# Mutating an antibody Fv against a UBN2 domain-containing protein

The starting design was an antibody Fv, a paired heavy-chain and light-chain variable domain, and modelling could not settle how it sat on its target. That target was a UBN2 domain-containing protein from *Dorcoceras hygrometricum*, possibly just one domain of it. All structures and binding effects described here were computed, and none was measured.

Target sequence: MFSKIQTCTIAREIWEKLTQICEGNEETKENKVIVALRKFELIKMKPEETMTEFDERFSSLVIELARLNKTYRNRELDLKVMQALPKE

Starting design: VH: QVHLQQSGAELLRPGTSVKMSCKASGYTNPYAYMGWTKQRPGHGLEWIGDIYPDTGSINYNEKFKGKATLTADKSSSTAYMQFSSLTSEDSAIYYCARYSVRLFSQRLDYYWGQGTSVTVSS VL: DIILTQDELSNPVTSGESVSISCRSSKSLLNLFGINLLNWFLQRPGQSPQLLIYLASNRDSGVSDRFSGSGSGTDFTLEISRVKAEDVGVYYCQQILSSPPTFGGGTKLEIK

Co-folded model of the target and the binder:
Amino acid sequence: MFSKIQTCTIAREIWEKLTQICEGNEETKENKVIVALRKFELIKMKPEETMTEFDERFSSLVIELARLNKTYRNRELDLKVMQALPKE
Amino acid sequence: QVHLQQSGAELLRPGTSVKMSCKASGYTNPYAYMGWTKQRPGHGLEWIGDIYPDTGSINYNEKFKGKATLTADKSSSTAYMQFSSLTSEDSAIYYCARYSVRLFSQRLDYYWGQGTSVTVSS
Amino acid sequence: DIILTQDELSNPVTSGESVSISCRSSKSLLNLFGINLLNWFLQRPGQSPQLLIYLASNRDSGVSDRFSGSGSGTDFTLEISRVKAEDVGVYYCQQILSSPPTFGGGTKLEIK
Repeated sequence: MFSKIQTCTIAREIWEKLTQICEGNEETKENKVIVALRKFELIKMKPEETMTEFDERFSSLVIELARLNKTYRNRELDLKVMQALPKE
Repeated sequence: QVHLQQSGAELLRPGTSVKMSCKASGYTNPYAYMGWTKQRPGHGLEWIGDIYPDTGSINYNEKFKGKATLTADKSSSTAYMQFSSLTSEDSAIYYCARYSVRLFSQRLDYYWGQGTSVTVSS
Repeated sequence: DIILTQDELSNPVTSGESVSISCRSSKSLLNLFGINLLNWFLQRPGQSPQLLIYLASNRDSGVSDRFSGSGSGTDFTLEISRVKAEDVGVYYCQQILSSPPTFGGGTKLEIK
């Protein structure tokens, strides 16, 4: 099972890869992007959650970010994403 | 073991609306999507959109925005698709599918319903 | 939108032979994690589609080992060894890398 430290490391690796693909313009997507980033900042394995359940939940969040066209040219969004990286 | 049961065939007149359903049973991943795909004879498979029941997030193929409306009822594990302003080009088989990806284990689950036949005739 | 191109088989296949079905993508289907987001489905006559191969090369549960998927990036292949009557139908590739997910036009397999 993943520890909180391992979970944070994996989230950071995923996050770094996501920032490499942020491109494009869709103003109507900005609120959805902010909500998705906030979920990414807070994602941690829940107390009663199995690794399979976490994999499913985390993977769906990554897919949601990808579907928002990953076009984070907005510096504020990039900064928020960097703040979600595990320094804990 | 996941089973998707779709609503029955529909015969409709042009200009009307139809709402079809897709009920999931068996073990289901709460983080799976419920998607809809159109198949006309000779036209292959065309994705309409999906709904992510966990957040209610909906993604439409641009071609079907304004035409299709997706909803879901988590308590009954049922998704719905409504088509408006029906024309003969809407005559097709409509499939629901439930799918999810697990990136750490590199797995995909992808299950199809049996399809709902829609016929639009004058 | 990502376009998937599937070639037609020129002739019905003899039972017992092997066949290769191609799928070419207008854009690489490798995601950030090195995973090819391409799936293969079989639709037998009168039935809904059925998942065969997921993520380019993984057989779904219960799928015969006569089916194998290969390829990466933009070029993918589905191989069917010792073709049987039950393999008759239309084979579709699908990409799930970007929205909208798209399907190839399908490759019809018929047996002599």

Residues are numbered sequentially along each chain, not by an antibody numbering scheme. Each variant was made from the running best, the best design up to that point, and compared with it.

## Heavy-chain F104Y

Under F104Y, predicted binding to the target was essentially unaffected. The mutation added a hydroxyl to the ring of Phe104 in CDR-H3. Neither design had a reliable placement on the target, so no contacts could be compared, and the starting design stayed.

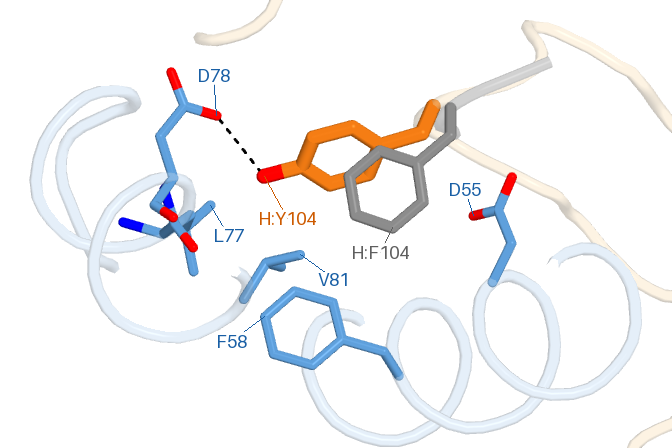
Heavy-chain F104Y near target Asp55, Phe58 and Val81, with the old binder laid onto the new pose, the old side chain gray, the new one orange and target residues blue. Dashes in these pictures mark polar contacts in a single prediction; the discussion ignores those that don't recur across predictions.

## Heavy-chain N29D

With N29D in place, the binder was predicted to underperform the running best. This CDR-H1 mutation turned a neutral amide into a negative carboxylate of similar size. The binding mode remained uncertain, leaving no dependable contacts to explain the loss, and Asn29 was kept.

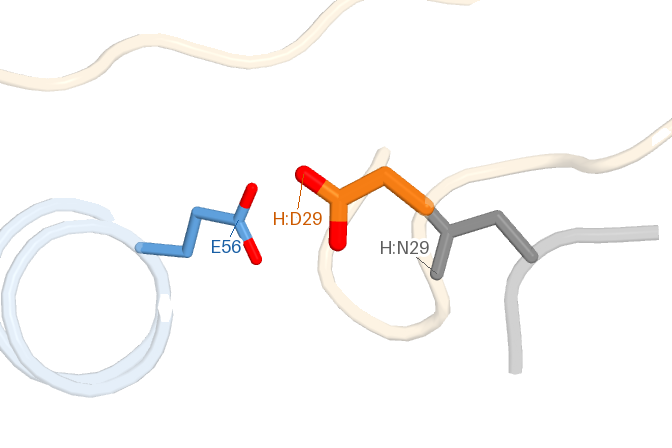
Heavy-chain N29D with target Glu56.

## Heavy-chain N59S

The computed verdict on N59S was probably no real difference in affinity. Serine shortened this CDR-H2 side chain while keeping it polar. The Fv still lacked a settled position, and the mutation was not adopted.

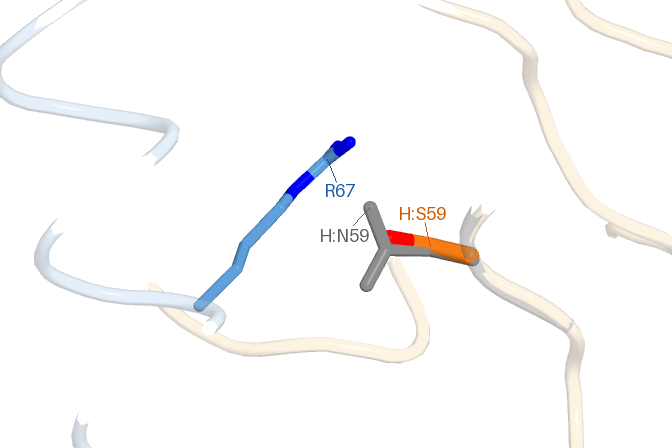
Heavy-chain N59S with target Arg67, the old binder laid onto the new pose.

## Heavy-chain N59Q

Swapped into the running best, N59Q boosted predicted binding. The complex now had a well-defined arrangement, with Gln59 resting against target Arg67. Glutamine carries the same amide as asparagine but is one methylene longer. Since the shorter serine had not helped, the extra reach plausibly mattered. This variant became the running best.

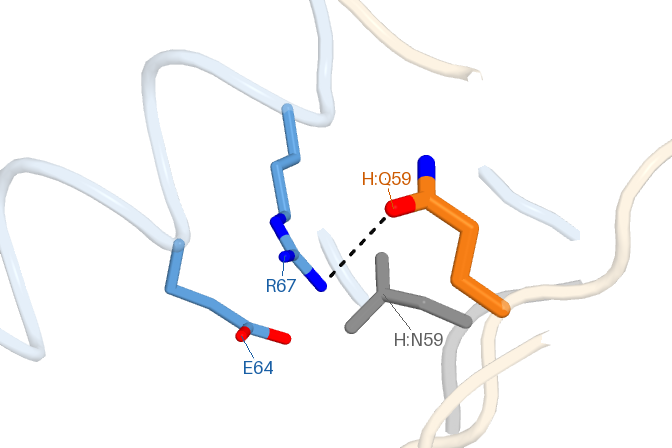
Heavy-chain N59Q with target Glu64 and Arg67.

## Heavy-chain Y31P

The predicted effect of Y31P on binding was a reduction. Tyr31 in CDR-H1 had lain against target Glu56, Arg57 and Ser60, whereas the proline variant could not be placed with confidence. Proline removes the broad ring and restricts the backbone, and either change could have been costly. Tyr31 stayed.

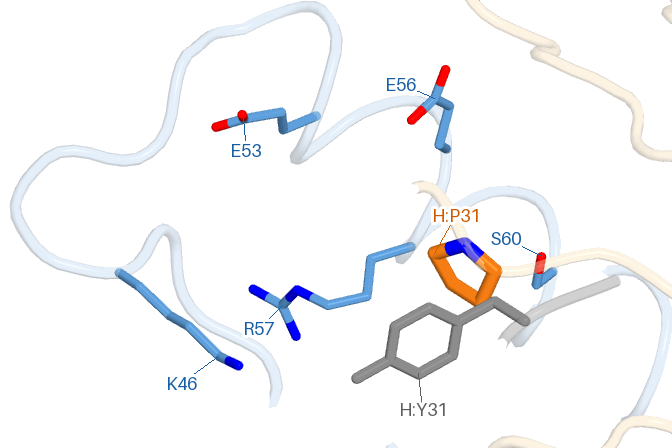
Heavy-chain Y31P with target Lys46, Glu53, Glu56, Arg57 and Ser60.

## Heavy-chain F104W

When F104W was introduced, predicted binding held steady. Phe104 had nestled against target Met51, Phe54, Asp55, Phe58 and Val81, a largely hydrophobic patch, while its backbone hydrogen-bonded to Asp55. With tryptophan the binder shifted, retaining only that bond and the Val81 contact. The contacts do not explain why the lost packing cost so little. The running best was unchanged.

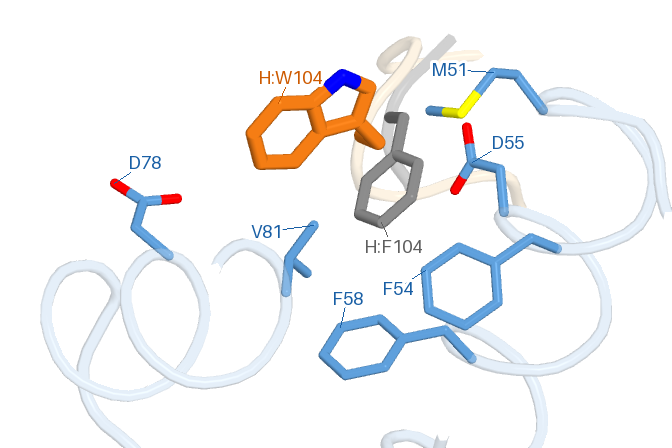
Heavy-chain F104W with target Met51, Phe54, Asp55, Phe58, Asp78 and Val81.

## Heavy-chain D50N

Under D50N, predicted binding was far worse. Asp50 in CDR-H2 had formed a salt bridge with target Arg67, and with asparagine the Fv lost its defined position. The two side chains are nearly the same shape, which suggests that the negative charge was the essential feature. Asp50 was retained.

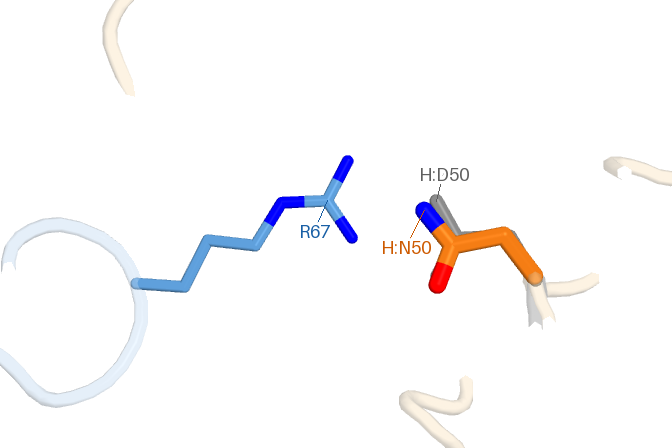
Heavy-chain D50N with target Arg67, the variant laid onto the earlier design's pose.

## Heavy-chain S57K

With S57K in place, the modelled binder fell short of the running best. Ser57 in CDR-H2 had only grazed target Lys32 and Glu64, and the lysine variant had no trustworthy placement. A long, positive side chain might have crowded the site or been repelled by Lys32, despite the nearby glutamate. Ser57 stayed.

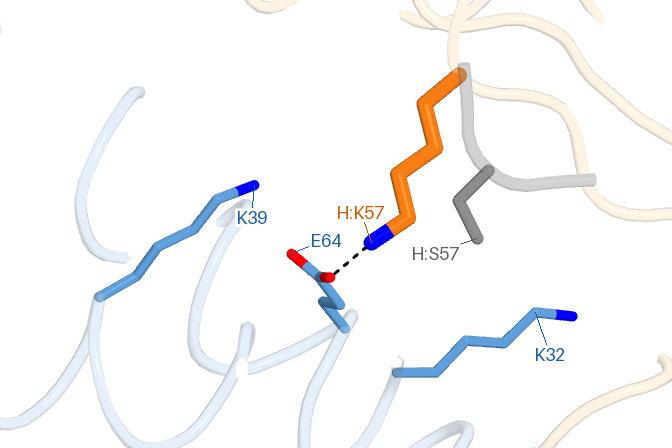
Heavy-chain S57K with target Lys32, Lys39 and Glu64.

## Heavy-chain F104L

The prediction for F104L was a probable gain in affinity. The binder shifted, and Leu104 gave up phenylalanine's contact with target Met51. It still pressed against target Phe54, Asp55, Phe58 and Val81 and kept the backbone hydrogen bond to Asp55.

Neither tyrosine, tried in the starting design, nor tryptophan had helped here. A compact, branched hydrophobe may simply have fitted the patch better than a flat ring. F104L joined N59Q in the running best.

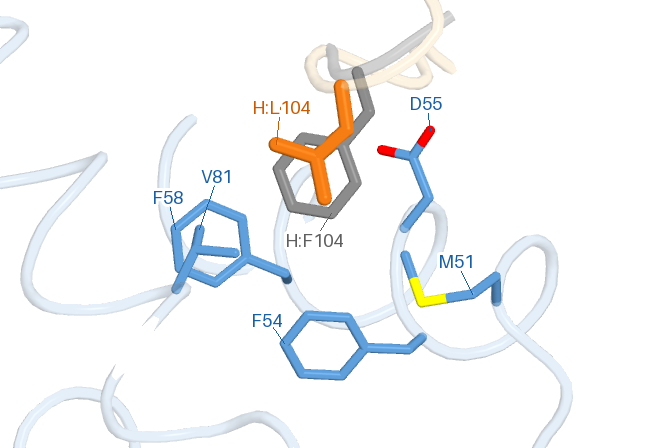
Heavy-chain F104L with target Met51, Phe54, Asp55, Phe58 and Val81.

## Heavy-chain Y52F

Swapped into the running best, Y52F did not appreciably alter predicted binding. Tyr52 in CDR-H2 had both touched and hydrogen-bonded to target Ser60. Phe52, lacking the hydroxyl, lost the bond but lay against target Ser60 and Glu64. The bond may have been worth little, or the added packing made up for it. Tyr52 remained.

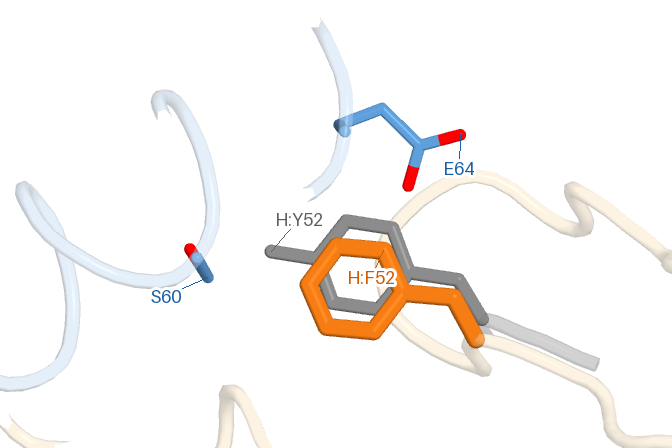
Heavy-chain Y52F with target Ser60 and Glu64.

## Heavy-chain Y31R

Judged against the running best, Y31R reduced predicted binding. Arg31 kept tyrosine's contacts with target Glu56 and Arg57 but lost Ser60, and the binder moved. It also brought a positive charge close to that of Arg57, so repulsion probably contributed. Together with the proline result, this suggested that the site suited a broad, uncharged side chain, and Tyr31 was kept.

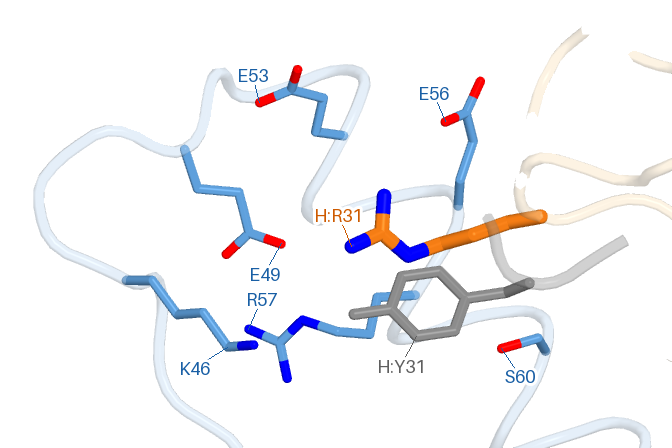
Heavy-chain Y31R with target Lys46, Glu49, Glu53, Glu56, Arg57 and Ser60.

## Light-chain F33N

When F33N was introduced, predicted binding improved greatly. Phe33 in CDR-L1 had leaned on target Asn74 and Leu77. Asn33 left Leu77 and packed against target Arg73 and Asn74. It also hydrogen-bonded to the backbone of target Tyr72 and Asn74, with a further bond to Asn74.

Where a loop meets a helix, as here, backbone groups often lack partners. An amide can both donate and accept hydrogen bonds, which a phenyl ring cannot, and this likely explained the gain. F33N was carried forward.

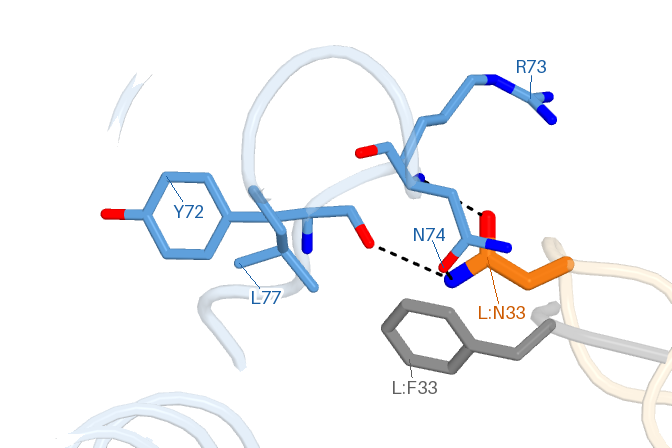
Light-chain F33N with target Tyr72, Arg73, Asn74 and Leu77.

## Heavy-chain N29T

Under N29T, predicted binding was worse. Asn29 had rested against target Glu56, and Thr29 hydrogen-bonded to it instead. Elsewhere, heavy-chain Tyr52 gained packing with target Ser60 and Glu64, but heavy-chain Tyr31 lost Ser60 and light-chain Leu32 lost its packing with target Arg73. Heavy-chain Asp109 also came close to the like-charged Glu56.

These wider costs apparently outweighed the new bond, which shows why a mutation should be read across the whole interface. Asn29 stayed.

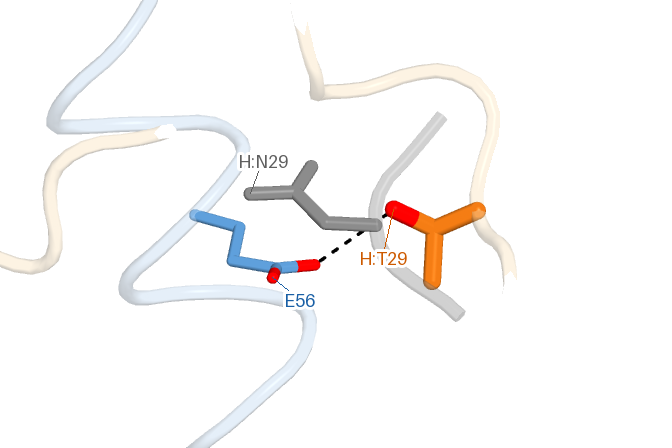
Heavy-chain N29T with target Glu56.

## Light-chain S98A

With S98A in place, the binder was predicted to match the running best. Neither serine nor alanine at this CDR-L3 position made lasting contact with the target. Heavy-chain Tyr52 lost its hydrogen bond to target Ser60, another hint that this bond was dispensable. The mutation was not kept.

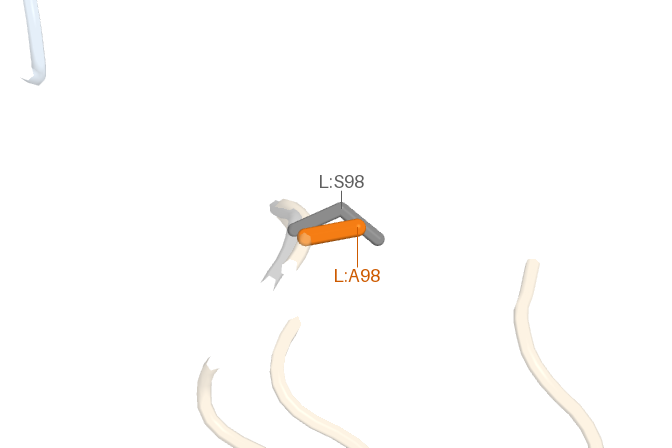
Light-chain S98A, with no target residue close enough to be drawn.

## Heavy-chain L103M

The computed verdict on L103M was probably a loss in affinity. Like Leu103, Met103 in CDR-H3 packed against target Ser59 and Val62 and made backbone hydrogen bonds to target Asp55 and Ser59. The local contacts therefore did not explain the outcome. Light-chain Leu32 did lose its packing with target Arg73, so the more flexible methionine may have subtly changed how the Fv sat. Leu103 was retained.

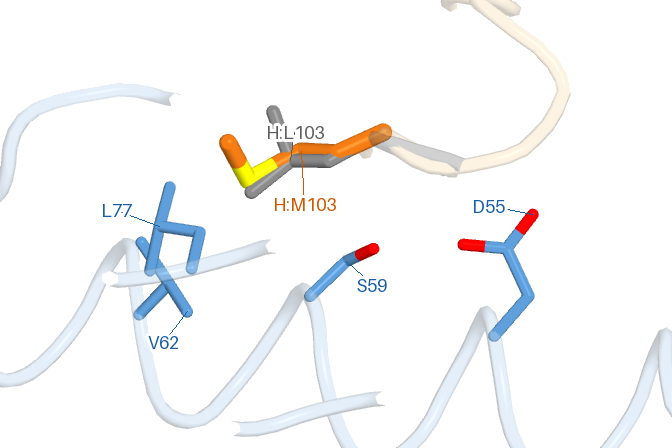
Heavy-chain L103M with target Asp55, Ser59, Val62 and Leu77.

## Heavy-chain Y33I

Swapped into the running best, Y33I severely impaired predicted binding. Tyr33 in CDR-H1 had packed against target Ile63 and Arg67, while the shorter isoleucine held no consistent contact. The binder shifted, heavy-chain Gln59 lost a hydrogen bond to Arg67, and light-chain Leu32 lost its packing with target Arg73. The ring probably braced the interface in a way that hydrophobicity alone could not, and Tyr33 stayed.

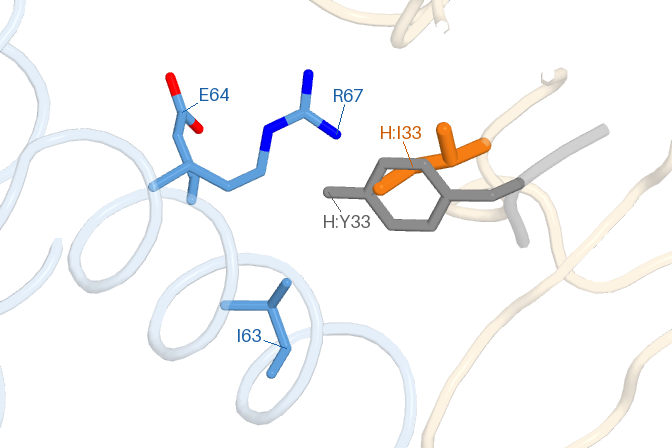
Heavy-chain Y33I with target Ile63, Glu64 and Arg67.

## Heavy-chain S105K

The predicted effect of S105K on binding was neutral. Ser105 in CDR-H3 had hydrogen-bonded to target Asp55 through both backbone and side chain. Lys105 kept only the backbone bond and formed no salt bridge, suggesting that the backbone made the more important contribution. Ser105 remained.

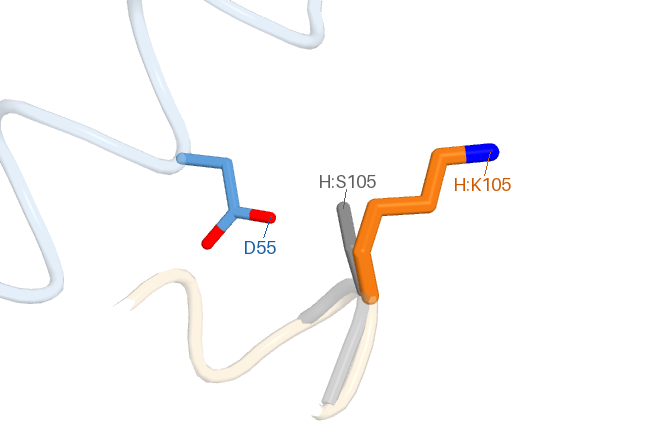
Heavy-chain S105K with target Asp55.

## Heavy-chain V101Q

When V101Q was introduced, predicted binding stayed about the same. Val101 in CDR-H3 had just brushed target Ser59 and Ile63, whereas Gln101 packed against Ile63. The cost of placing a flexible, polar side chain beside a hydrophobic one may have cancelled the fuller contact. Val101 was kept.

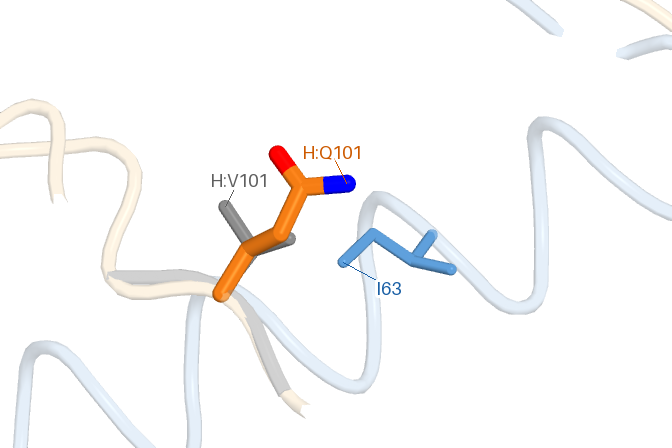
Heavy-chain V101Q with target Ile63.

## The resulting design

The overall best design combined heavy-chain N59Q/F104L with light-chain F33N. It was predicted to bind far better than the starting design, and its interface was modelled with confidence.

Final design: VH: QVHLQQSGAELLRPGTSVKMSCKASGYTNPYAYMGWTKQRPGHGLEWIGDIYPDTGSIQYNEKFKGKATLTADKSSSTAYMQFSSLTSEDSAIYYCARYSVRLLSQRLDYYWGQGTSVTVSS VL: DIILTQDELSNPVTSGESVSISCRSSKSLLNLNGINLLNWFLQRPGQSPQLLIYLASNRDSGVSDRFSGSGSGTDFTLEISRVKAEDVGVYYCQQILSSPPTFGGGTKLEIK

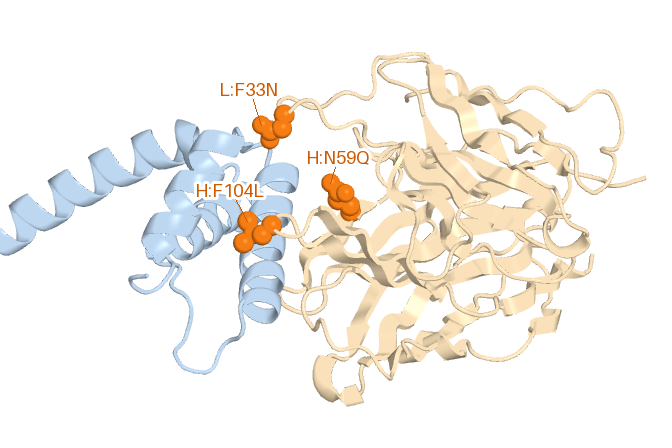
The whole final complex, with the target pale blue, the binder pale orange and the side chains that differ from the start as orange spheres.

## What this target wants from a binder

The predictions favored a binder that engaged a mostly helical face and an adjoining loop. Around target Arg67, they favored three heavy-chain residues: a negative Asp50 for the salt bridge, an aromatic Tyr33 that also covered target Ile63, and a Gln59 long enough to hydrogen-bond.

At target Asp55, the heavy-chain backbone at positions 103 to 105 supplied hydrogen bonds, with Arg102 packed alongside. Leucine was the preferred side chain both at 103, against target Ser59 and Val62, and at 104, against target Phe54, Phe58 and Val81. Near target Glu56, heavy-chain Asn29 and the broad, neutral Tyr31 fared best.

Target residues Tyr72 to Asn74 favored a small amide at light-chain position 33, with light-chain Leu32 beside it holding Arg73. Heavy-chain positions 52, 101 and 105 and light-chain position 98 tolerated the substitutions tried.

In the heavy chain, the predictions argued most strongly against neutralizing Asp50 or replacing the Tyr33 ring with isoleucine. They also disfavored positive charge at 31 or 57, proline at 31, aspartate or threonine at 29, and methionine at 103, while larger rings at 104 brought no benefit.